# Editing a nanobody against a Sphingomonas DUF3168 protein

The target is a DUF3168 domain-containing protein from Sphingomonas: MSFETALQEAVLVALREVPGTNGVFLERPARASVPYLVLAEMLSADWGAKGIAGREVRLSVRVHDAGESWTRTAALQGEVARALEALPRTIGGWSVGTVMLVRARTARGAGGQWVGTVEFRIRAMEA

The starting nanobody, numbered sequentially rather than by an antibody scheme: QVQLVESGGGVVQTGDSLMLSCTVSGHISSSNAIGWFRQTPRKQREFVAAIILSSGRTIYGNSVKGRFTVSRDNAKNMVYLRMNSLKPEDTAVYFCAVADLKRGLGKHAEYWDYWGQGTQVTVSS

A model of the two together, with the target as the first chain:
Amino acid sequence: MSFETALQEAVLVALREVPGTNGVFLERPARASVPYLVLAEMLSADWGAKGIAGREVRLSVRVHDAGESWTRTAALQGEVARALEALPRTIGGWSVGTVMLVRARTARGAGGQWVGTVEFRIRAMEA
Amino acid sequence: QVQLVESGGGVVQTGDSLMLSCTVSGHISSSNAIGWFRQTPRKQREFVAAIILSSGRTIYGNSVKGRFTVSRDNAKNMVYLRMNSLKPEDTAVYFCAVADLKRGLGKHAEYWDYWGQGTQVTVSS
Repeated sequence: MSFETALQEAVLVALREVPGTNGVFLERPARASVPYLVLAEMLSADWGAKGIAGREVRLSVRVHDAGESWTRTAALQGEVARALEALPRTIGGWSVGTVMLVRARTARGAGGQWVGTVEFRIRAMEA
Repeated sequence: QVQLVESGGGVVQTGDSLMLSCTVSGHISSSNAIGWFRQTPRKQREFVAAIILSSGRTIYGNSVKGRFTVSRDNAKNMVYLRMNSLKPEDTAVYFCAVADLKRGLGKHAEYWDYWGQGTQVTVSS
């Protein structure tokens, strides 16, 4: 199993544990009630030191919400960040050394919706 | 096409243990999760536990965490739910279900694709 596949599974499990959501999906579902999460992108590249295989993954998670205020959306973005920061340090035989919040954004979406984005950089080395 | 058959239900007393089995046949891949839900007459199906087939990672509902364990026997294409410290509140029909991780992990029953017929568990006071 590749690091990217093992990481995706670990992230899905961690995000599903975020309370107050209807689940986590890999694309916007046709029939999910807000709030819900989407693991929107995982971009992978080689990274590391000489003689050691390493991977860097940039991932983004979207919080899909609605309502008068962005407050619940922002709170869920915080819960997402905490869940990702708590990921295991060993995933699929890879040692995870870096888990870094890159940015968080909250924006109005179509139809009175809120979309909160949380972007992370994850670096790991083959153990 | 996936077919699921639950077994192992029955009547037990508070504090007892019970193990349910789910026999899985048909097209199952490493991208699937096998889960357990339960239902009482006046409630919708409640998520109980799940296991991811590729990694063996497990997920538990809050009401059963620490008491229930989901596991898999690769040789027999079976998934088990071991239920310890059973309470009257655990009385329900228990269903085995399949989800495709390529779609994600929804919390509600409607996001799970294939279902067994269910097995009754009754916990007496």

All structures and binding effects here are model predictions, and experiments might show something different.

## The target's loops and Glu9

In the binder's CDR3 loop, Gly104 grazes the target's Val24, Phe25 and Leu26, while Tyr111 rests on target Phe25 and Ala32 and hydrogen-bonds to the backbone of Arg31. What do Gly104Lys and Tyr111Trp do together?

Result: The variant is expected to be a much weaker binder than the starting design, which remains the current lead. It cannot be placed on the target with confidence. Both edits add bulk, so crowding is plausible, but neither is tested alone.

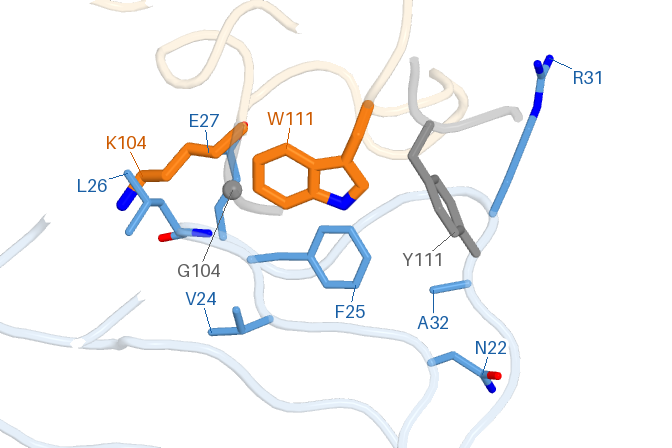
Gly104Lys and Tyr111Trp are laid onto the earlier pose near target Val24, Phe25, Leu26, Arg31 and Ala32, with old side chains gray, new ones orange and target residues blue. Only one of the repeated predictions is pictured each time, with dashes for its possible hydrogen bonds; the description keeps to bonds found in a majority of the models.

The binder's Ser54, in CDR2, hydrogen-bonds to Glu9 on a target helix. How does Ser54Asn fare?

Result: It is expected to give a stronger binder, and this variant becomes the current lead. Asn54 keeps the hydrogen bond and also packs against the target's Met1 and Glu9. Its longer amide side chain probably covers more surface while still donating a hydrogen bond to the carboxylate.

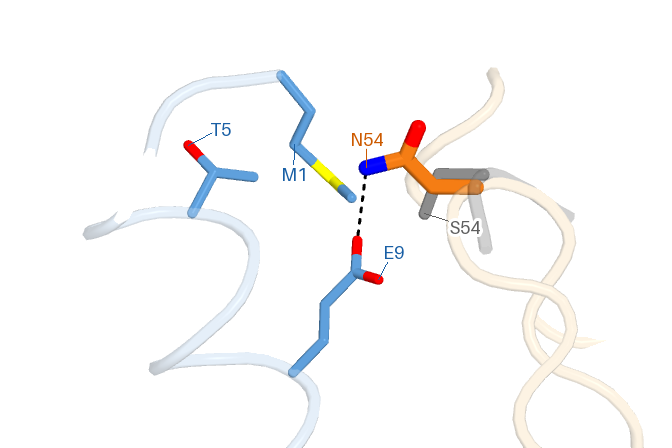
Ser54Asn is shown with target Met1, Thr5 and Glu9.

His108 in the binder's CDR3 lies against the target's Asn22 and hydrogen-bonds to it. What happens when His108Gly removes the side chain?

Result: A stronger binder is expected, so Gly108 joins Asn54 in the current lead. Glycine only brushes target Asn22, and the contacts do not explain the gain. One possibility is that its flexible backbone lets the loop settle more comfortably.

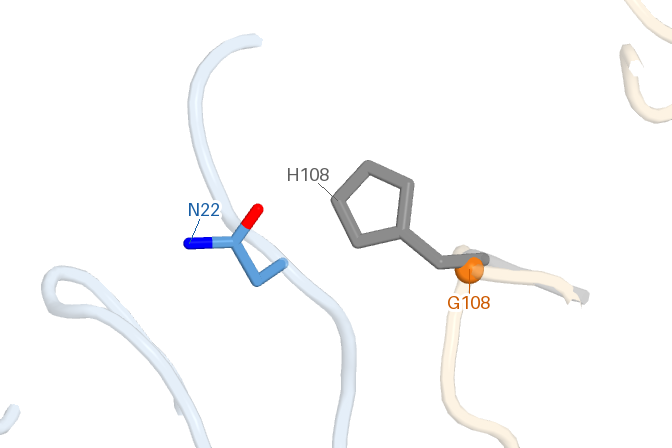
His108Gly is shown beside target Asn22.

## Around the target's Val13 and Arg16

In the binder's CDR2, Ile52 sits against target Glu9 and Val13, and Thr58 just reaches Val13. What comes of pairing Ile52Leu with Thr58Asp?

Result: This variant is expected to be a weaker binder than the current lead. Leu52 contacts only Glu9, Asp58 makes no lasting contact, and the binder's Ser55 loses a backbone hydrogen bond to Glu9. Altered branching at 52 or the new charge at 58 may shift the loop.

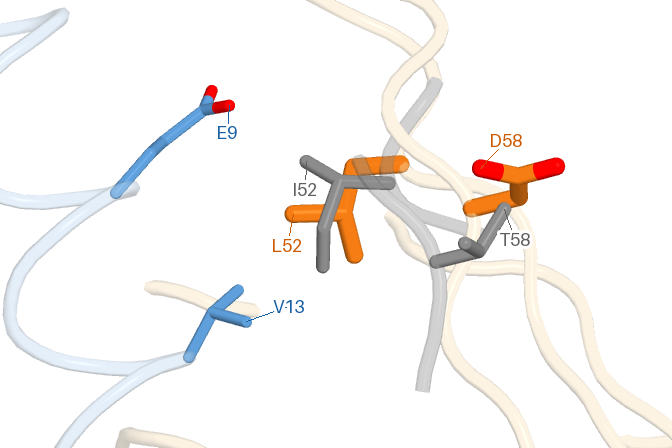
Ile52Leu and Thr58Asp appear with target Glu9 and Val13.

The binder's Arg103, in CDR3, shares a backbone-to-backbone hydrogen bond with target Leu26. What is the effect of Arg103Leu?

Result: The edit is expected to make a weaker binder. The hydrogen bond is gone, and Leu103 only skims the target's Val24, Phe25 and Leu26. A side chain can influence how a loop sits even when the backbone makes the contact, which may be happening here.

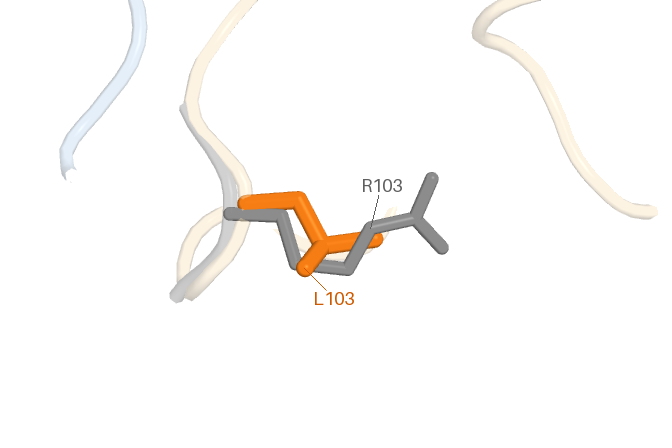
Arg103Leu is shown with no target residue close enough to draw.

Near Arg103 and its backbone bond to target Leu26, the binder's Leu105 nestles against target Leu12 and Arg16 and pairs its backbone with that of Val24. What if Arg103Phe and Leu105Ile are made together?

Result: A much weaker binder is expected. Both positions keep their contacts, and Ile105 adds a backbone hydrogen bond to Arg16. Elsewhere, however, target Glu9 loses its packing with binder Leu101 and its backbone hydrogen bond with binder Ser55. Isoleucine branches closer to the backbone than leucine and might change how the nanobody seats, though Phe103 could also be responsible.

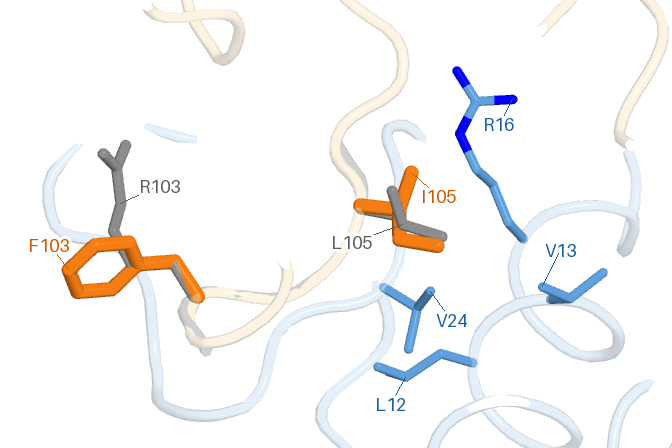
Arg103Phe and Leu105Ile are drawn with target Leu12, Val13, Arg16 and Val24.

Arg57 in the binder's CDR2 lies across Ala10 and Val13 of the target helix. How does Arg57Lys, which keeps the positive charge, compare?

Result: The lysine variant is expected to be a weaker binder. Lys57 reaches Ala10 but not Val13, and the backbone hydrogen bond between binder Ser55 and target Glu9 disappears. This suggests that covering the nonpolar patch matters more than simply carrying a charge.

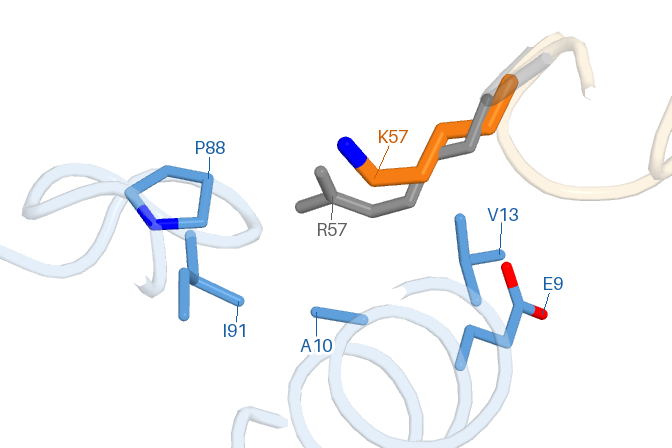
Arg57Lys appears with target Glu9, Ala10, Val13, Pro88 and Ile91.

While the binder's Arg57 covers target Ala10 and Val13, its Gly106 in CDR3 makes a backbone hydrogen bond to target Arg16. What follows from Arg57Tyr with Gly106Tyr?

Result: The pair is expected to yield a weaker binder, despite added contacts. Tyr57 meets the target's Glu9, Ala10 and Val13, and Tyr106 trades the hydrogen bond for packing against Asn22, Gly23 and Phe25. The binder's Lys107 now lies near the similarly charged target Arg16, and its Tyr111 leaves target Ala32. A disturbed CDR3 may outweigh the extra packing, but the two edits cannot be separated.

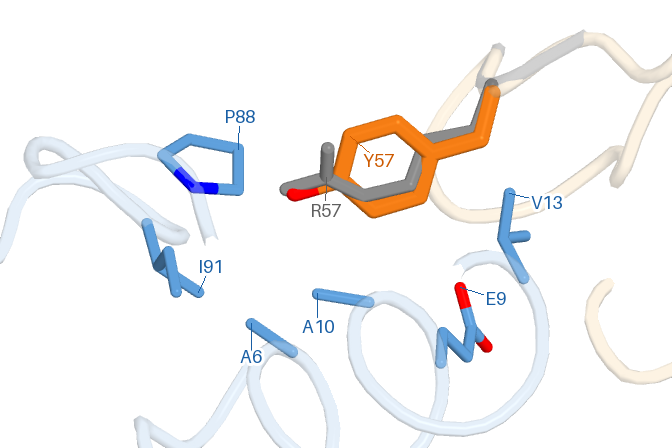
Arg57Tyr is shown among target Ala6, Glu9, Ala10, Val13, Pro88 and Ile91.

## Binder positions 54, 55 and 105

The binder's Asn54 touches target Met1 and Glu9 and hydrogen-bonds to the latter. What does the similarly shaped side chain of Asn54Asp do?

Result: It is expected to make the nanobody a weaker binder. Asp54 keeps the packing but loses the hydrogen bond and sets a negative charge beside Glu9. The binder's Ile52 and Ser55 also each lose a contact with that glutamate. Replacing a hydrogen-bond donor with a repelling charge is the likely cause.

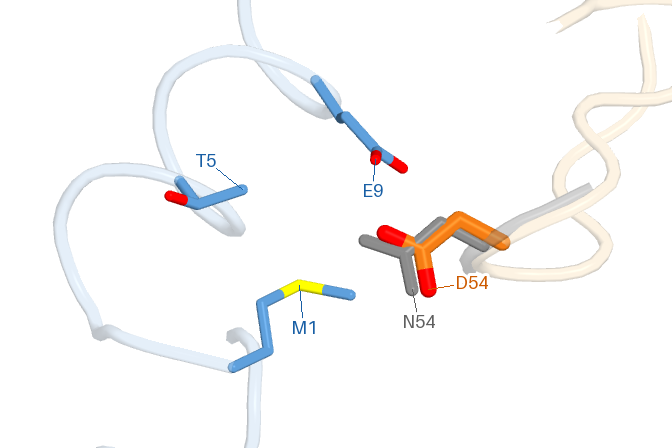
Asn54Asp is drawn with target Met1, Thr5 and Glu9.

The binder's Leu105 contacts target Leu12 and Arg16 and bonds to the backbone of Val24. How does the smaller side chain of Leu105Val fare?

Result: This variant is expected to be a much weaker binder, and no reliable bound arrangement emerges. Valine is shorter and branches next to the backbone, so it may fail to fill the space that leucine occupies.

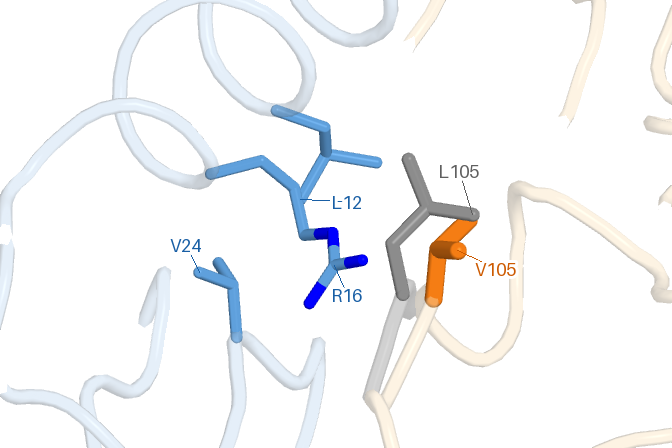
Leu105Val appears with target Leu12, Arg16 and Val24.

What about Leu105Tyr, which puts a larger side chain where that binder leucine meets target Leu12, Arg16 and Val24?

Result: Again a much weaker binder is expected, with no dependable placement on the target. A rigid ring with a polar tip may not fit there. Taken with valine, this points to a site that is selective about size and shape.

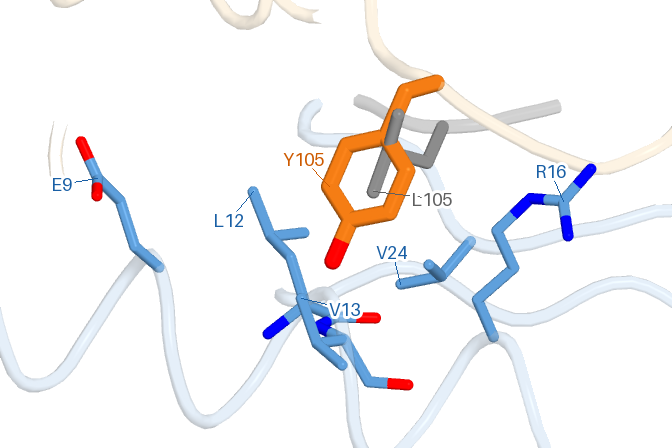
Leu105Tyr is laid onto the earlier pose beside target Glu9, Leu12, Val13, Arg16 and Val24.

The binder's Asn54 and Ser55 both hydrogen-bond to target Glu9, and Asn54 also packs against it and Met1. What happens with Asn54His and Ser55Val?

Result: Together they are expected to produce a weaker binder. His54 preserves asparagine's contacts. Val55 packs against target Ala6 and Glu9 and keeps the backbone hydrogen bond, but not the side-chain one. Binder Ser31 gains a bond to Glu9, while Arg57, Leu105 and Gly106 each lose a target contact. The missing hydroxyl or the added bulk at either position could be the cost.

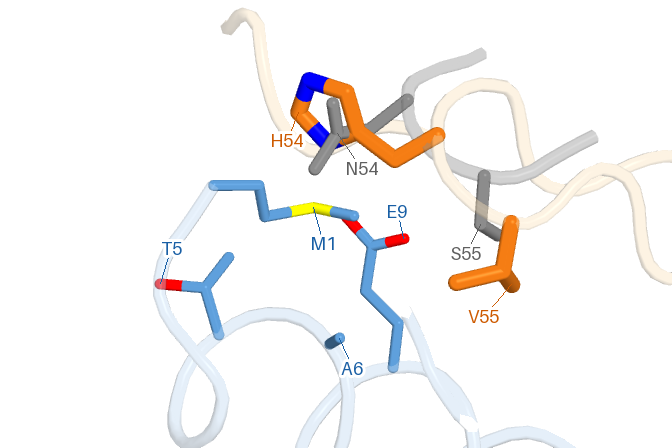
Asn54His and Ser55Val are shown with target Met1, Thr5, Ala6 and Glu9.

## The target's helix face and Phe25 patch

The binder's Ile59, in CDR2, leans on target Val13, and its Gly104 lightly touches target Leu12, Val24, Phe25 and Leu26. How do Ile59Leu and Gly104Arg fare together?

Result: The variant is expected to be a much weaker binder, and its position on the target is uncertain. Both variants with a long, positive side chain at 104 behave this way, which hints at little room there, although each carries a second edit.

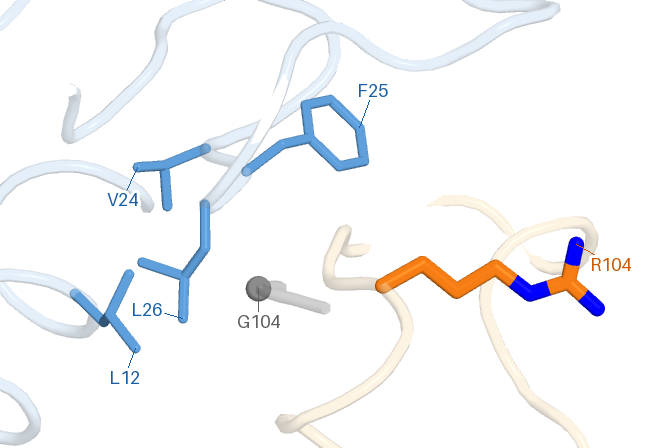
Gly104Arg is laid onto the earlier pose near target Leu12, Val24, Phe25 and Leu26.

The binder's Thr58 makes only glancing contact with target Val13. What does the more hydrophobic Thr58Ile change?

Result: A weaker binder is expected. Ile58 finds no stable contact, and target Glu9 loses its packing with binder Ile52 and its backbone hydrogen bond with binder Ser55. Threonine may help hold CDR2 in shape, which would also fit the variant containing Asp58.

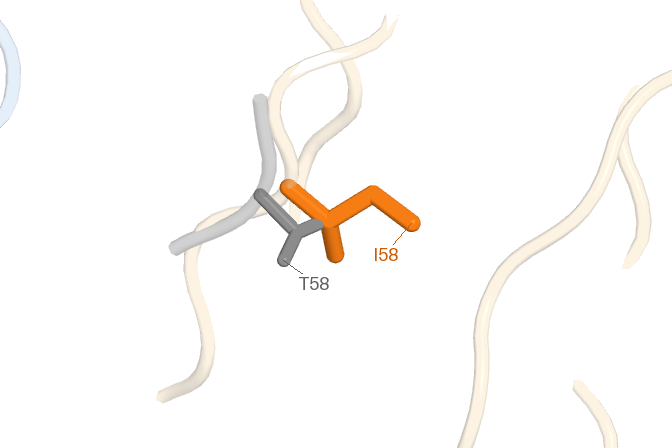
Thr58Ile is shown with no target residue near enough to include.

In the current lead, Arg57 rests on target Ala10 and Val13, and Tyr111 on target Phe25 and Ala32. What comes of Arg57Leu with Tyr111Phe?

Result: This variant is expected to be a stronger binder, and both edits enter the current lead. Leu57 keeps arginine's contacts and adds target Glu9, while Phe111 keeps tyrosine's and adds packing against target Arg31. Each edit removes a polar group next to a largely nonpolar surface, which may make burial easier, but their separate contributions are unknown.

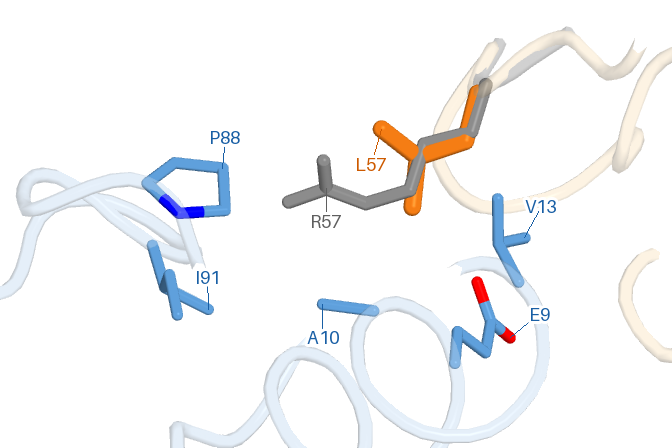
Arg57Leu is drawn with target Glu9, Ala10, Val13, Pro88 and Ile91.

The binder's Leu105 now packs against target Leu12, Val13 and Arg16 and still bonds to the backbone of Val24. How does Leu105Phe, an aromatic edit without tyrosine's hydroxyl, compare?

Result: It is expected to give a much weaker binder. Phe105 loses Leu12 but keeps the other contacts. In the binder's CDR2, Ile52 and Leu57 come away from target Val13, and Ser55 replaces Asn54 against target Met1. The ring may sit less deeply and displace the neighbouring loop, so hydrophobicity alone seems insufficient.

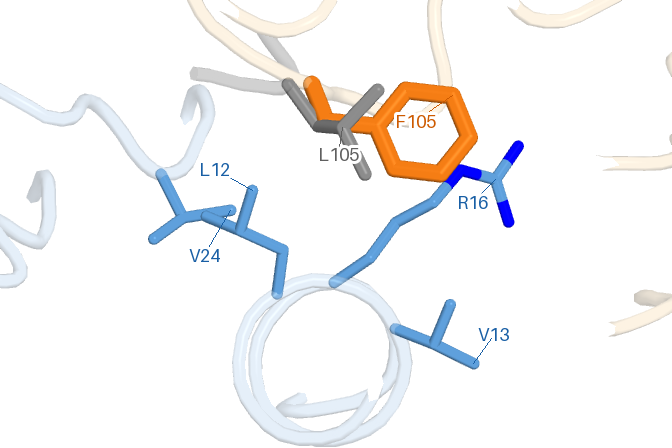
Leu105Phe appears with target Leu12, Val13, Arg16 and Val24.

The binder's Phe111 lies against target Phe25, Arg31 and Ala32. What is the effect of Phe111Asp?

Result: The variant is expected to be a weaker binder. Asp111 retains only the Phe25 contact and forms no salt bridge with Arg31. A small, charged group probably cannot replace the broad nonpolar face of the ring.

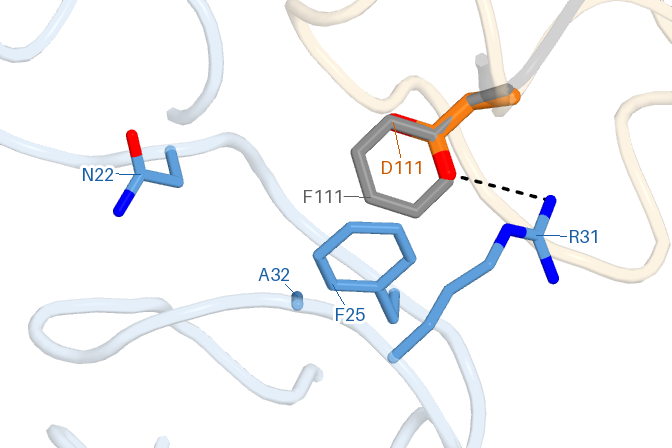
Phe111Asp is shown with target Asn22, Phe25, Arg31 and Ala32.

## The whole interface

The best design overall carries Ser54Asn, Arg57Leu, His108Gly and Tyr111Phe. It is expected to be a much stronger binder than the starting nanobody, and its interface is predicted with confidence.

Its sequence: QVQLVESGGGVVQTGDSLMLSCTVSGHISSSNAIGWFRQTPRKQREFVAAIILNSGLTIYGNSVKGRFTVSRDNAKNMVYLRMNSLKPEDTAVYFCAVADLKRGLGKGAEFWDYWGQGTQVTVSS

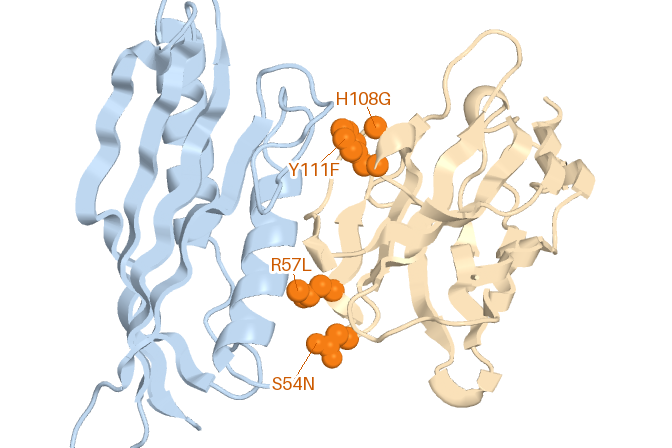
The final complex has the target in pale blue and the binder in pale orange, with side chains that differ from the start as orange spheres.

Along the target helix, the predictions favor neutral hydrogen-bond donors facing Glu9, supplied by binder Asn54 and Ser55. They also favor nonpolar cover for target Ala10 and Val13, which binder Ile52, Leu57 and Ile59 provide between them. Binder Leu101 and framework Phe47 add packing against target Glu9 and Arg16, respectively.

In CDR3, the clearest predicted preference is for leucine at 105, set against target Leu12, Val13 and Arg16 and bonded to the backbone of Val24. The favored loop has glycine at 104, 106 and 108, though only the edit at 108 is tested alone, and a phenyl ring at 111 over target Phe25, Arg31 and Ala32. Binder Lys107, never edited, appears to anchor the loop through hydrogen bonds to target Arg16, Val18, Thr21 and Asn22.

The predictions argue against a negative charge at binder position 54 or 111, a smaller or aromatic residue at 105, lysine at 57 and, less certainly, bulk at 104 or 106. They also favor keeping binder Thr58 and Arg103, whose side chains seem to matter despite making little direct contact.